Exploring a minibinder's interface with an acetyltransferase

Our target was a GCN5-related N-acetyltransferase from Actinomycetes.

The target sequence: MLIRPGSETDVPAVLRLLDGAIAWLAAQGRTGQWGSAPLSTEPRQIAQVQGYAQPGGLWLAEMAGEVVGALAVGAAGAGIPTVDEPEVFVRLLVTDRSRAGAGIGASLLDHARKLAQDAGIALLRVDCYAGGDGKLVRYYESQGFSRTQSFDHDGWPGQVLEQRLTSA

The starting minibinder: QVKIKRIKEYKDDPIKYMYKILYKNITLWAFLFKDGKSEAYGLDYDAIVELDEDGNIILLKVKPERQ

Here is the predicted structure of the unmutated complex.
């Protein structure tokens, strides 16, 4: 598995991953996170992924030349409580659901930690959907994150999580 | 100065074109629909934009974040 920088030319692949994740969730009746409609046709969502692909923000996981995951890092989004220190914020983590169990998400999060460490940044944060059975929040906890603030955005329950990065 | 570039043409879609707009320190993506309407968004920004068929900006207002 290769992790590489992404660019605007990768936006279609990222949108495809998002559409696949939405379809996968919808097939299980789990529509609270992203609904059931494809994101690739929505201008706001297209623009969001274009924004993630601006220099230095987008990273892709590849297997056999195929894009199987995407990580976007940058500044925290609108509505996220601010911090008084430098940080890396995970804006997007999406994986090919047909490859569950391949550790793609964990590998992309390891990359996010490396980006923060290489920049001398001790704080890594993420936000995620906190509804349903709480599975996403517990996923990030399993990856070394701890809960901080929760929020609600027009009925979309969200959770901010953080991880402190220290030298061994 | 405002810079605008057409970066995608859609086929069989209500969207006709997508443009990238650089305005001061802000990047926006504008969508011209086949019915003549326009929408624009940035990462964490909204905007009001109107475009002509040649991609010239008739109107541009950047809105504060939705929150």
């Amino acid at each position: 598995m290769l992790i590489r920088p992404g660019s605007e030319t990768d936006v279609p692949a990222v949108l495809r991953l998002l559409d696949g994740a939405i379809a996968w969730l919808a097939a299980q009746g789990r529509t609270g996170q992203w609904g059931s409609a494809p994101l690739s046709t929505e201008p706001r969502q297209i623009a969001q992924v274009q924004g993630y692909a601006q220099p230095g923000g987008l990273w892709l996981a590849e297997m056999a030349g195929e894009v199987v995951g995407a990580l976007a890092v940058g500044a925290a989004g609108a509505g996220i409580p601010t911090v008084d220190e430098p940080e890396v914020f995970v804006r997007l983590l999406v994986t090919d659901r047909s490859r569950a169990g391949a550790g793609i998400g964990a590998s992309l999060l390891d990359h996010a930690r490396k980006l923060a460490q290489d920049a001398g940044i001790a704080l890594l944060r993420v936000d995620c959907y906190a509804g349903g059975d709480g599975k996403l929040v517990r996923y990030y906890e399993s990856q070394g994150f701890s809960r901080t603030q929760s929020f609600d955005h027009d009925g979309w329950p969200g959770q901010v999580l953080e991880q402190r990065l220290t030298s061994a | 100065q405002v810079k605008i570039k057409r970066i995608k043409e859609y086929k069989d879609d209500p969207i006709k074109y997508m443009y990238k707009i650089l305005y001061k320190n802000i990047t926006l993506w504008a969508f011209l629909f086949k019915d003549g309407k326009s929408e624009a968004y940035g990462l964490d920004y909204d905007a009001i934009v109107e475009l002509d068929e040649d991609g010239n900006i008739i109107l541009l207002k950047v809105k504060p974040e939705r929150q």

All the structures and binding outcomes here were computed rather than measured.

We began with D13H, in a binder loop where the aspartate had no lasting contact with the target. Predicted binding was stronger, and the mutation was carried forward. The histidine grazed the target's T41, while the binder's E65 eased away from target A78. A ring may suit that spot better than a negative charge, though so light a contact explains little.

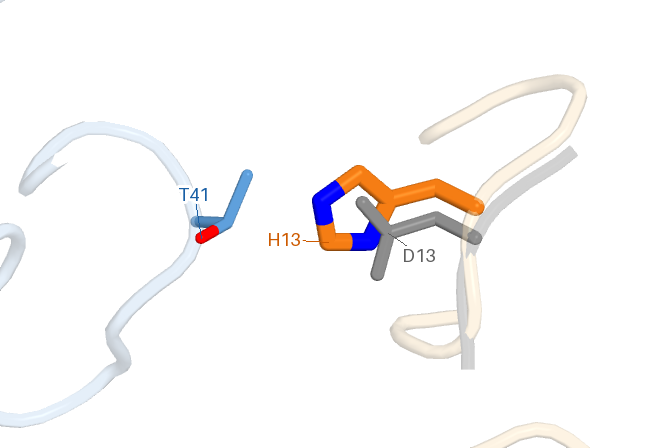
D13H beside target T41, with the old side chain in gray, the new one in orange and the target in blue. These views use one predicted model apiece and draw its polar contacts as dashes; the description keeps to bonds found in a majority of the models.

The second step was W29Y+R66K. On the binder's third strand, W29 lay against target A47, Q50, G51 and Q54, while loop residue R66 sat near another positive charge, the target's R44. The pair was predicted to diminish binding sharply and was dropped. The tyrosine kept A47 and Q50, hydrogen bonding to the latter's backbone, but lost G51 and Q54, and the lysine found no stable partner. The smaller ring may have covered too little surface.

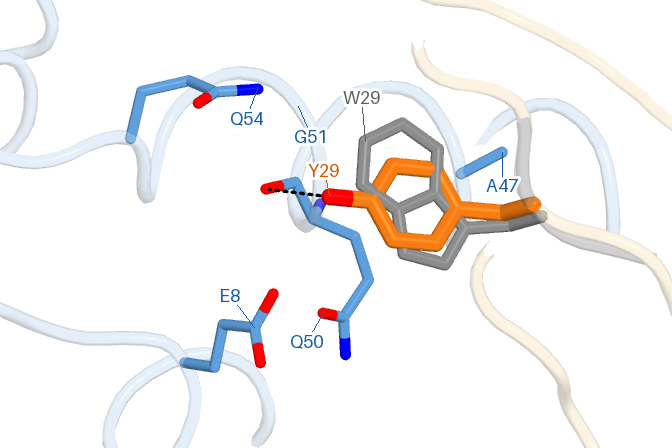
W29Y among target residues E8, A47, Q50, G51 and Q54.

Next came W29Y+K37E, joining the same tryptophan replacement to a charge reversal on the fourth strand, where K37 had no regular contact. Predicted binding was far weaker than for the best design so far. The tyrosine hydrogen bonded to target Q54 but again left G51 uncovered, and the glutamate engaged nothing. Suspicion fell on the shared mutation, although neither step isolated it.

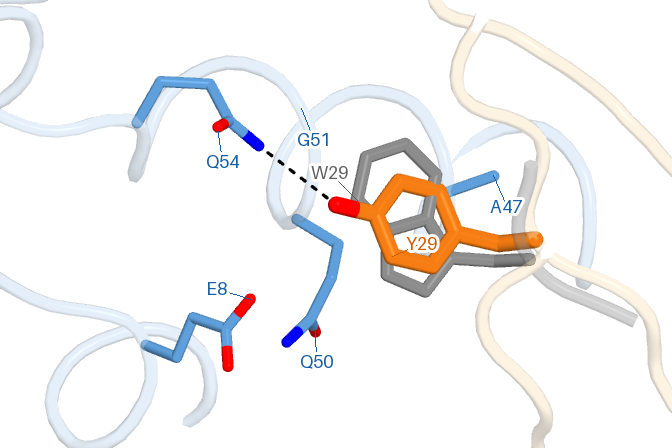
W29Y as modelled in this pair, with target E8, A47, Q50, G51 and Q54.

Step four was L43F+D46P. The binder's loop residue L43 nestled against target Q48, G51 and Y52, and D46, on the fifth strand, formed a salt bridge with target R44. The combination was predicted to be very harmful. The binder could no longer be placed reliably, so there were no new contacts to read. Added bulk, the missing charge or proline's backbone constraints could each have contributed.

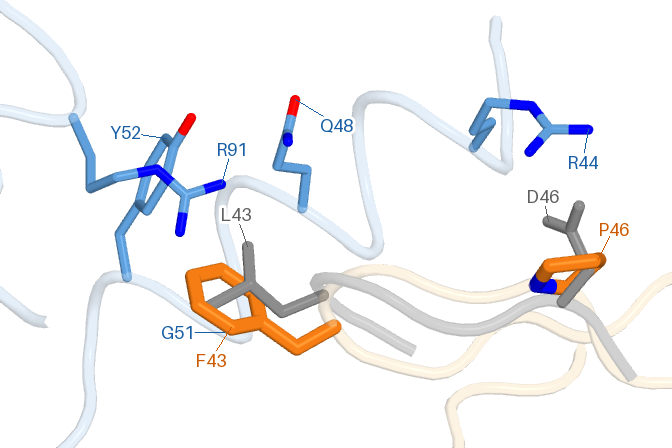
L43F+D46P with target R44, Q48, G51, Y52 and R91.

Then we had F31Y+Q67T. F31, on the third strand, rested on the target's P43, I46 and A47, while the binder's terminal Q67 only brushed target A78 and G79. Predicted binding was much weaker, and no dependable bound arrangement emerged. A hydroxyl facing that nonpolar patch was a plausible cause, but the two mutations could not be separated here.

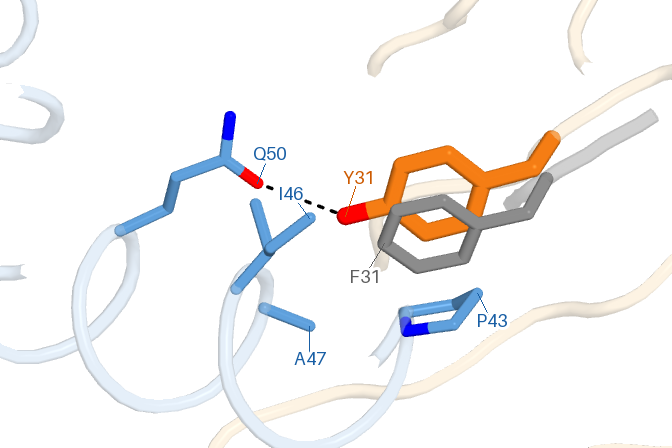
F31Y with target P43, I46, A47 and Q50.

Step six, D46E+E65R, lengthened the acid that paired with target R44 and reversed the charge of a loop residue that skimmed target A78. This was predicted to be harmless but no improvement, so it was not kept. E46 preserved the salt bridge. The binder's new R65 approached R44 as its R66 moved away, and its Q67 settled on target H153. One repulsion may simply have replaced another.

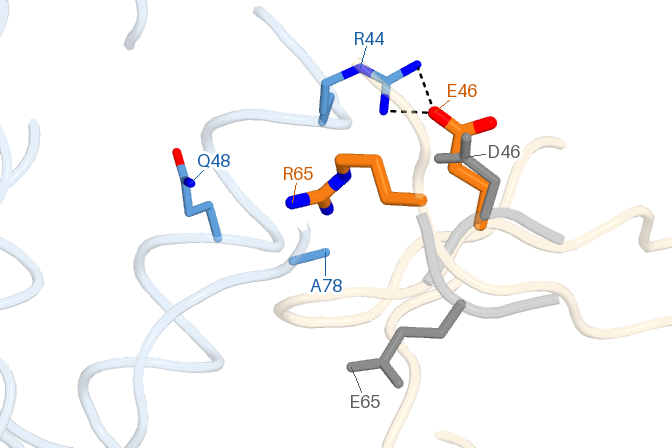
D46E+E65R near target R44, Q48 and A78.

In step seven, D46P alone replaced that same salt-bridging aspartate. It was predicted to diminish binding greatly. Proline hardly reached target R44, and a new contact between binder Y41 and target A47 did not compensate. Since glutamate had been tolerated, the negative charge probably mattered, though proline also lacks a backbone NH and may have disturbed the strand.

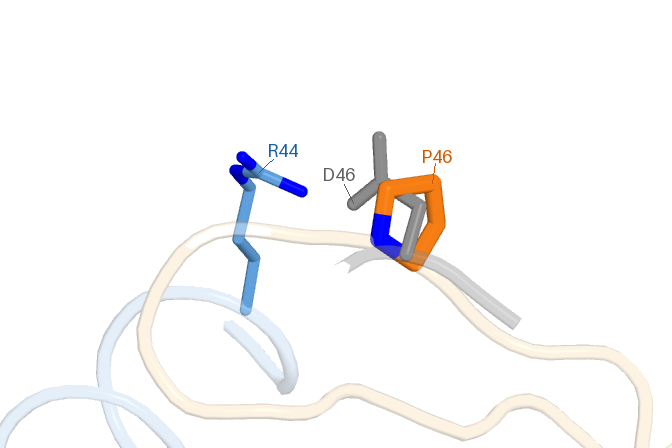
D46P opposite target R44.

Step eight took F31Y by itself, adding a hydroxyl to the ring that sat on target P43, I46 and A47. Predicted binding was far weaker, with no trustworthy placement of the binder. So this mutation was sufficient without Q67T. Burying a hydroxyl costs its hydrogen bonds to water, and this patch probably offered neither a replacement partner nor spare room.

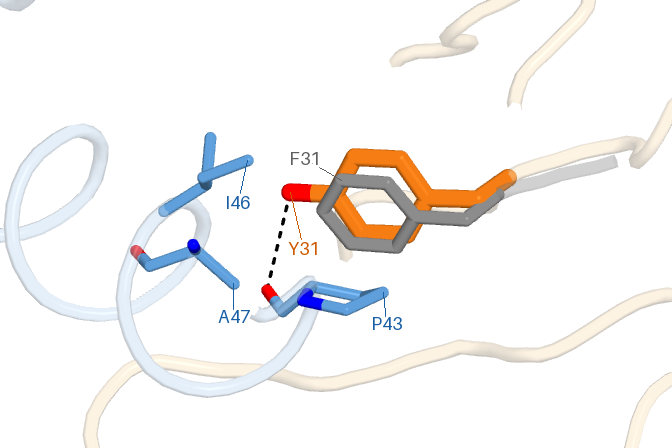
F31Y alone, with target P43, I46 and A47.

We moved to the fourth strand with E39M, where the glutamate made glancing contact with target P43. Predicted binding was essentially unchanged, and the mutation was left behind. Methionine did lie more closely against the proline, as a nonpolar side chain might. Notice that a closer contact did not automatically make a better design.

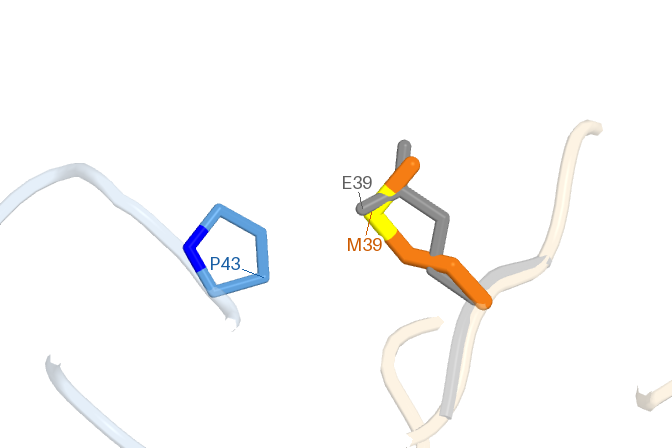
E39M beside target P43.

Step ten was Y41D+D44N. The binder's Y41, also on the fourth strand, leaned on target P43 and R44, and its loop residue D44 made a salt bridge to target R91. Together the mutations were predicted to be severely harmful, leaving the binder's position uncertain. They removed an aromatic surface and a complementary charge at once, and either loss might have been responsible.

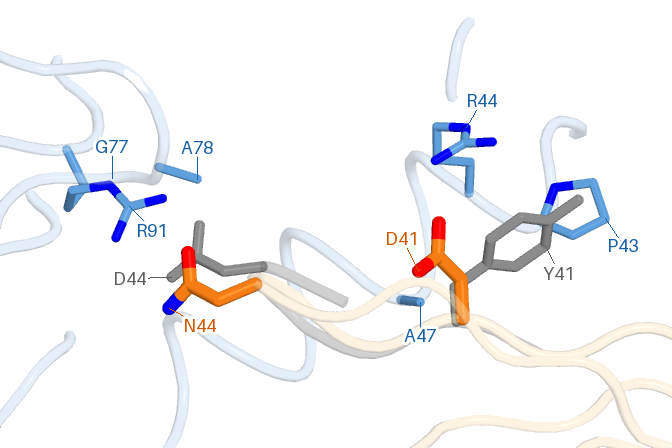
Y41D+D44N laid onto the earlier design's pose, with target P43, R44, A47, G77, A78 and R91.

With F31N, a small amide replaced the ring covering target P43, I46 and A47. Predicted binding fell steeply, and no convincing complex formed. A larger and a smaller replacement had now fared alike. Both were more polar than phenylalanine, which suggested that this patch needed a hydrophobic partner.

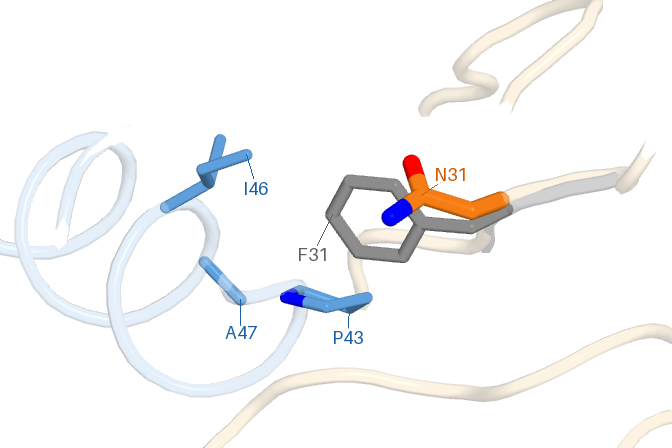
F31N superimposed on the earlier design's pose, with target P43, I46 and A47.

Step twelve was W29Y on its own, at the tryptophan spanning target A47, Q50, G51 and Q54. It was predicted to diminish binding substantially. The tyrosine held on to A47 and Q50 and hydrogen bonded to target E8 and Q54, yet neither it nor binder L43 now covered G51. Glycine leaves a shallow hollow on a helix, and tryptophan's broad ring probably filled it in a way that extra hydrogen bonds could not replace.

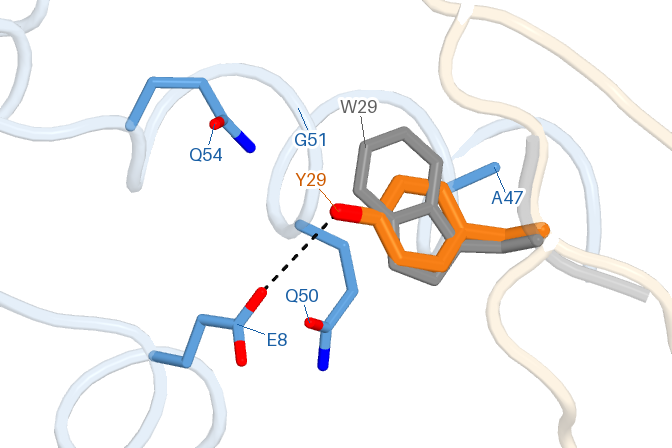
W29Y alone, with target E8, A47, Q50, G51 and Q54.

Next was I7R, on the binder's first strand, where the isoleucine just reached target Q50. Predicted binding was much weaker. The whole binder shifted, with the arginine brushing target E42 and the binder's Q1, V2 and K3 meeting target D127, W34 and H153. Meanwhile binder M18 lost target Q50, and binder W29 lost target Q54. The long, charged side chain apparently favored an arrangement that sacrificed central contacts.

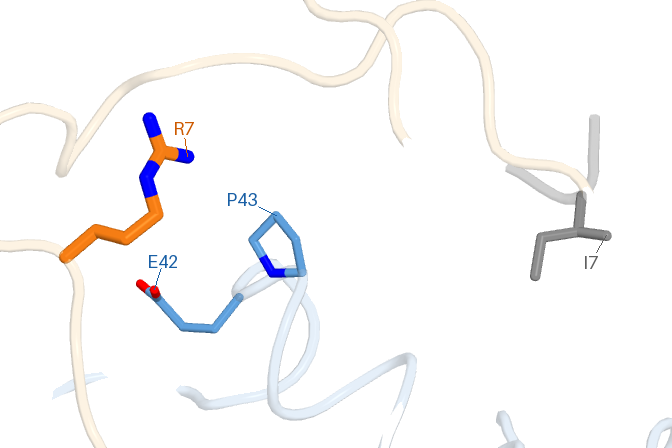
I7R near target E42 and P43, with the old binder laid onto the new pose.

Step fourteen, E39L+Y41W, changed two fourth-strand residues, the glutamate at the edge of target P43 and the tyrosine resting on target P43 and R44. The pair was predicted to be very harmful, and the binder had no well-defined position. Methionine had been tolerated at position 39, so the bulkier tryptophan seemed the likelier cause, but it was not tested alone.

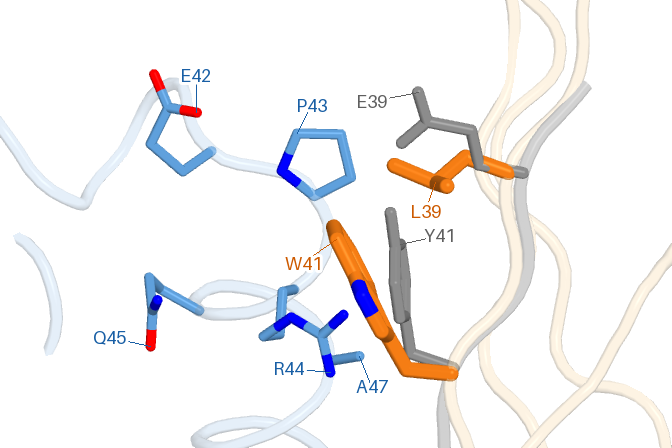
E39L+Y41W laid onto the earlier design's pose, with target E42, P43, R44, Q45 and A47.

Then came L43F+R66M, changing the leucine against target Q48, G51 and Y52 and the arginine near target R44. Here predicted binding was far weaker. Phenylalanine kept the leucine's partners and added target R91, binder Y41 reached target A47, and methionine removed the repulsion without making a lasting contact. These contacts did not explain the outcome, though the rigid ring may have strained the fit.

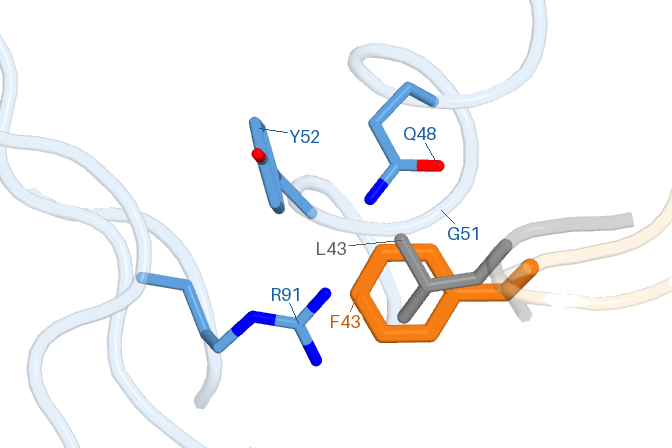
L43F with target Q48, G51, Y52 and R91.

Step sixteen was E65L, at the loop glutamate that lightly touched target A78. The prediction was for about the same binding, so the best design so far stayed as it was. Leucine skimmed target R44 and A78, binder D44 gained a hydrogen bond to the A78 backbone, and binder R66 drew away from R44. Position 65 seemed tolerant of quite different chemistries.

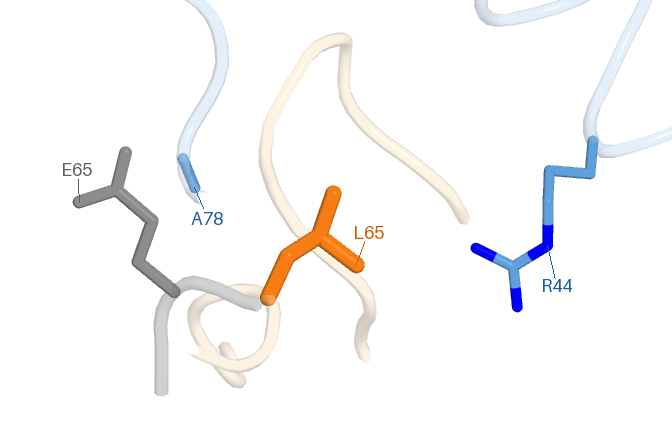
E65L near target R44 and A78.

With L43Y, we returned to the leucine lying against target Q48, G51 and Y52. The mutation was predicted to diminish binding markedly. Tyrosine kept G51 and Y52 and both leaned on and hydrogen bonded to target R91, but it lost Q48, and binder W29 came off target Q54. Taken with the phenylalanine variants, this suggested that an aromatic ring fitted the site less well than leucine.

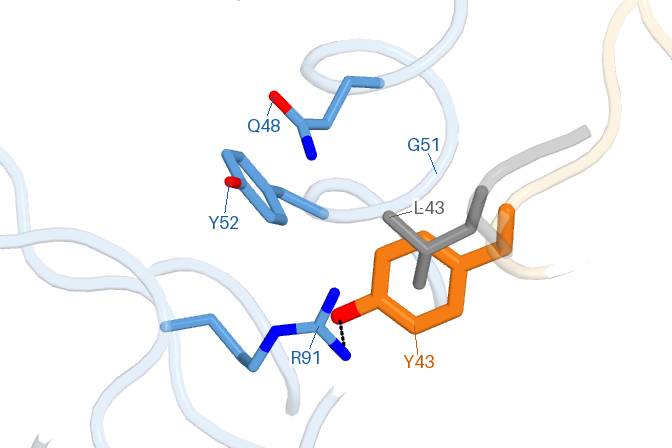
L43Y among target Q48, G51, Y52 and R91.

Step eighteen was F33L+E53K. F33, on the third strand, grazed target P43, and loop residue E53 had no persistent contact. The pair was predicted to boost binding, and both mutations joined D13H. Leucine still only grazed P43, and lysine had no steady partner, but binder E39 now pressed against P43 and binder Y41 against target A47. The smaller side chain may have let its neighbors settle, or the charge change may have helped; neither could take the credit alone.

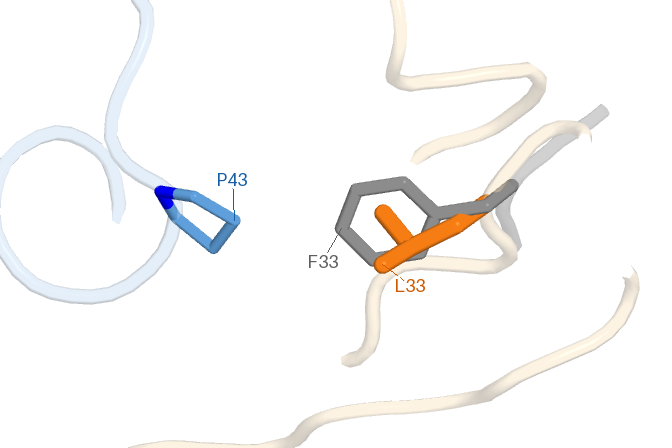
F33L beside target P43.

Step nineteen added L60K to that design, on the sixth strand, where leucine made no sustained contact with the target. It was predicted to be helpful and was kept. The lysine made no sustained contact either, so the interface offered no explanation. An indirect effect on the binder's own fold or surface was one possibility.

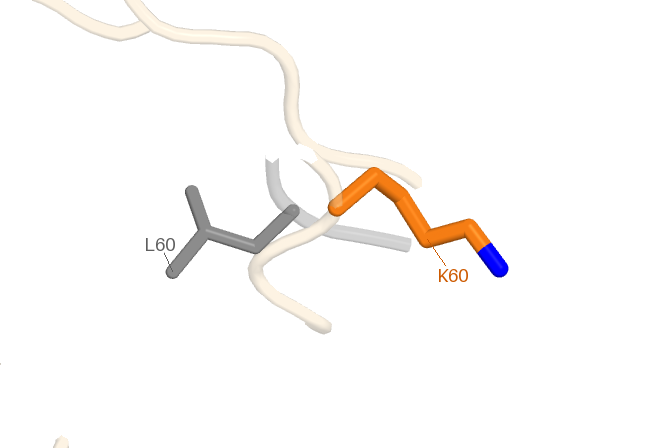
L60K, with no target residue close enough to be drawn.

That left D13H+F33L+E53K+L60K as the best design overall, with a confidently modelled interface and far stronger predicted binding than the start.

Its sequence was: QVKIKRIKEYKDHPIKYMYKILYKNITLWAFLLKDGKSEAYGLDYDAIVELDKDGNIILKKVKPERQ

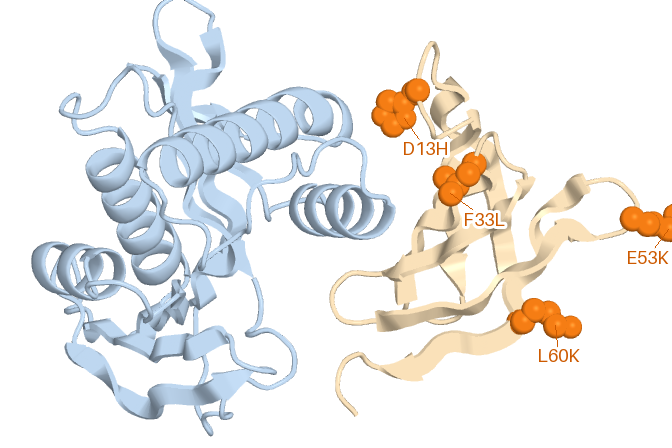
The whole final complex, with the target in pale blue, the binder in pale orange and the side chains that differ from the start as orange spheres.

So what did this target want from a binder? The predictions favored a closely fitted, largely hydrophobic face against the target helix running from P43 to Y52. The binder's W29 supplied a broad ring over target A47, Q50, G51 and Q54. Its F31 supplied a nonpolar ring for target P43, I46 and A47, and its L43 a modest aliphatic side chain for target G51 and Y52. Single mutations at each greatly weakened predicted binding. Tyrosine also seemed suitable at binder position 41, against target P43, R44 and A47, although that evidence came only from paired mutations.

Around this core, the predictions favored an acid at binder position 46 facing target R44. The final model also had salt bridges from binder K20, D44 and E65 to target E8, R91 and R44, respectively. Of those, K20 was never mutated, D44 was never mutated alone, and E65 had been replaceable in an earlier design.

The things to avoid in the binder were a smaller ring at 29, polar groups at 31, aromatic bulk at 43, proline at 46 and arginine at 7, even where they offered new contacts. The predicted gains came from the rim and beyond, with histidine near target T41, the F33L+E53K pair and lysine at position 60, while the central side chains were left as they were.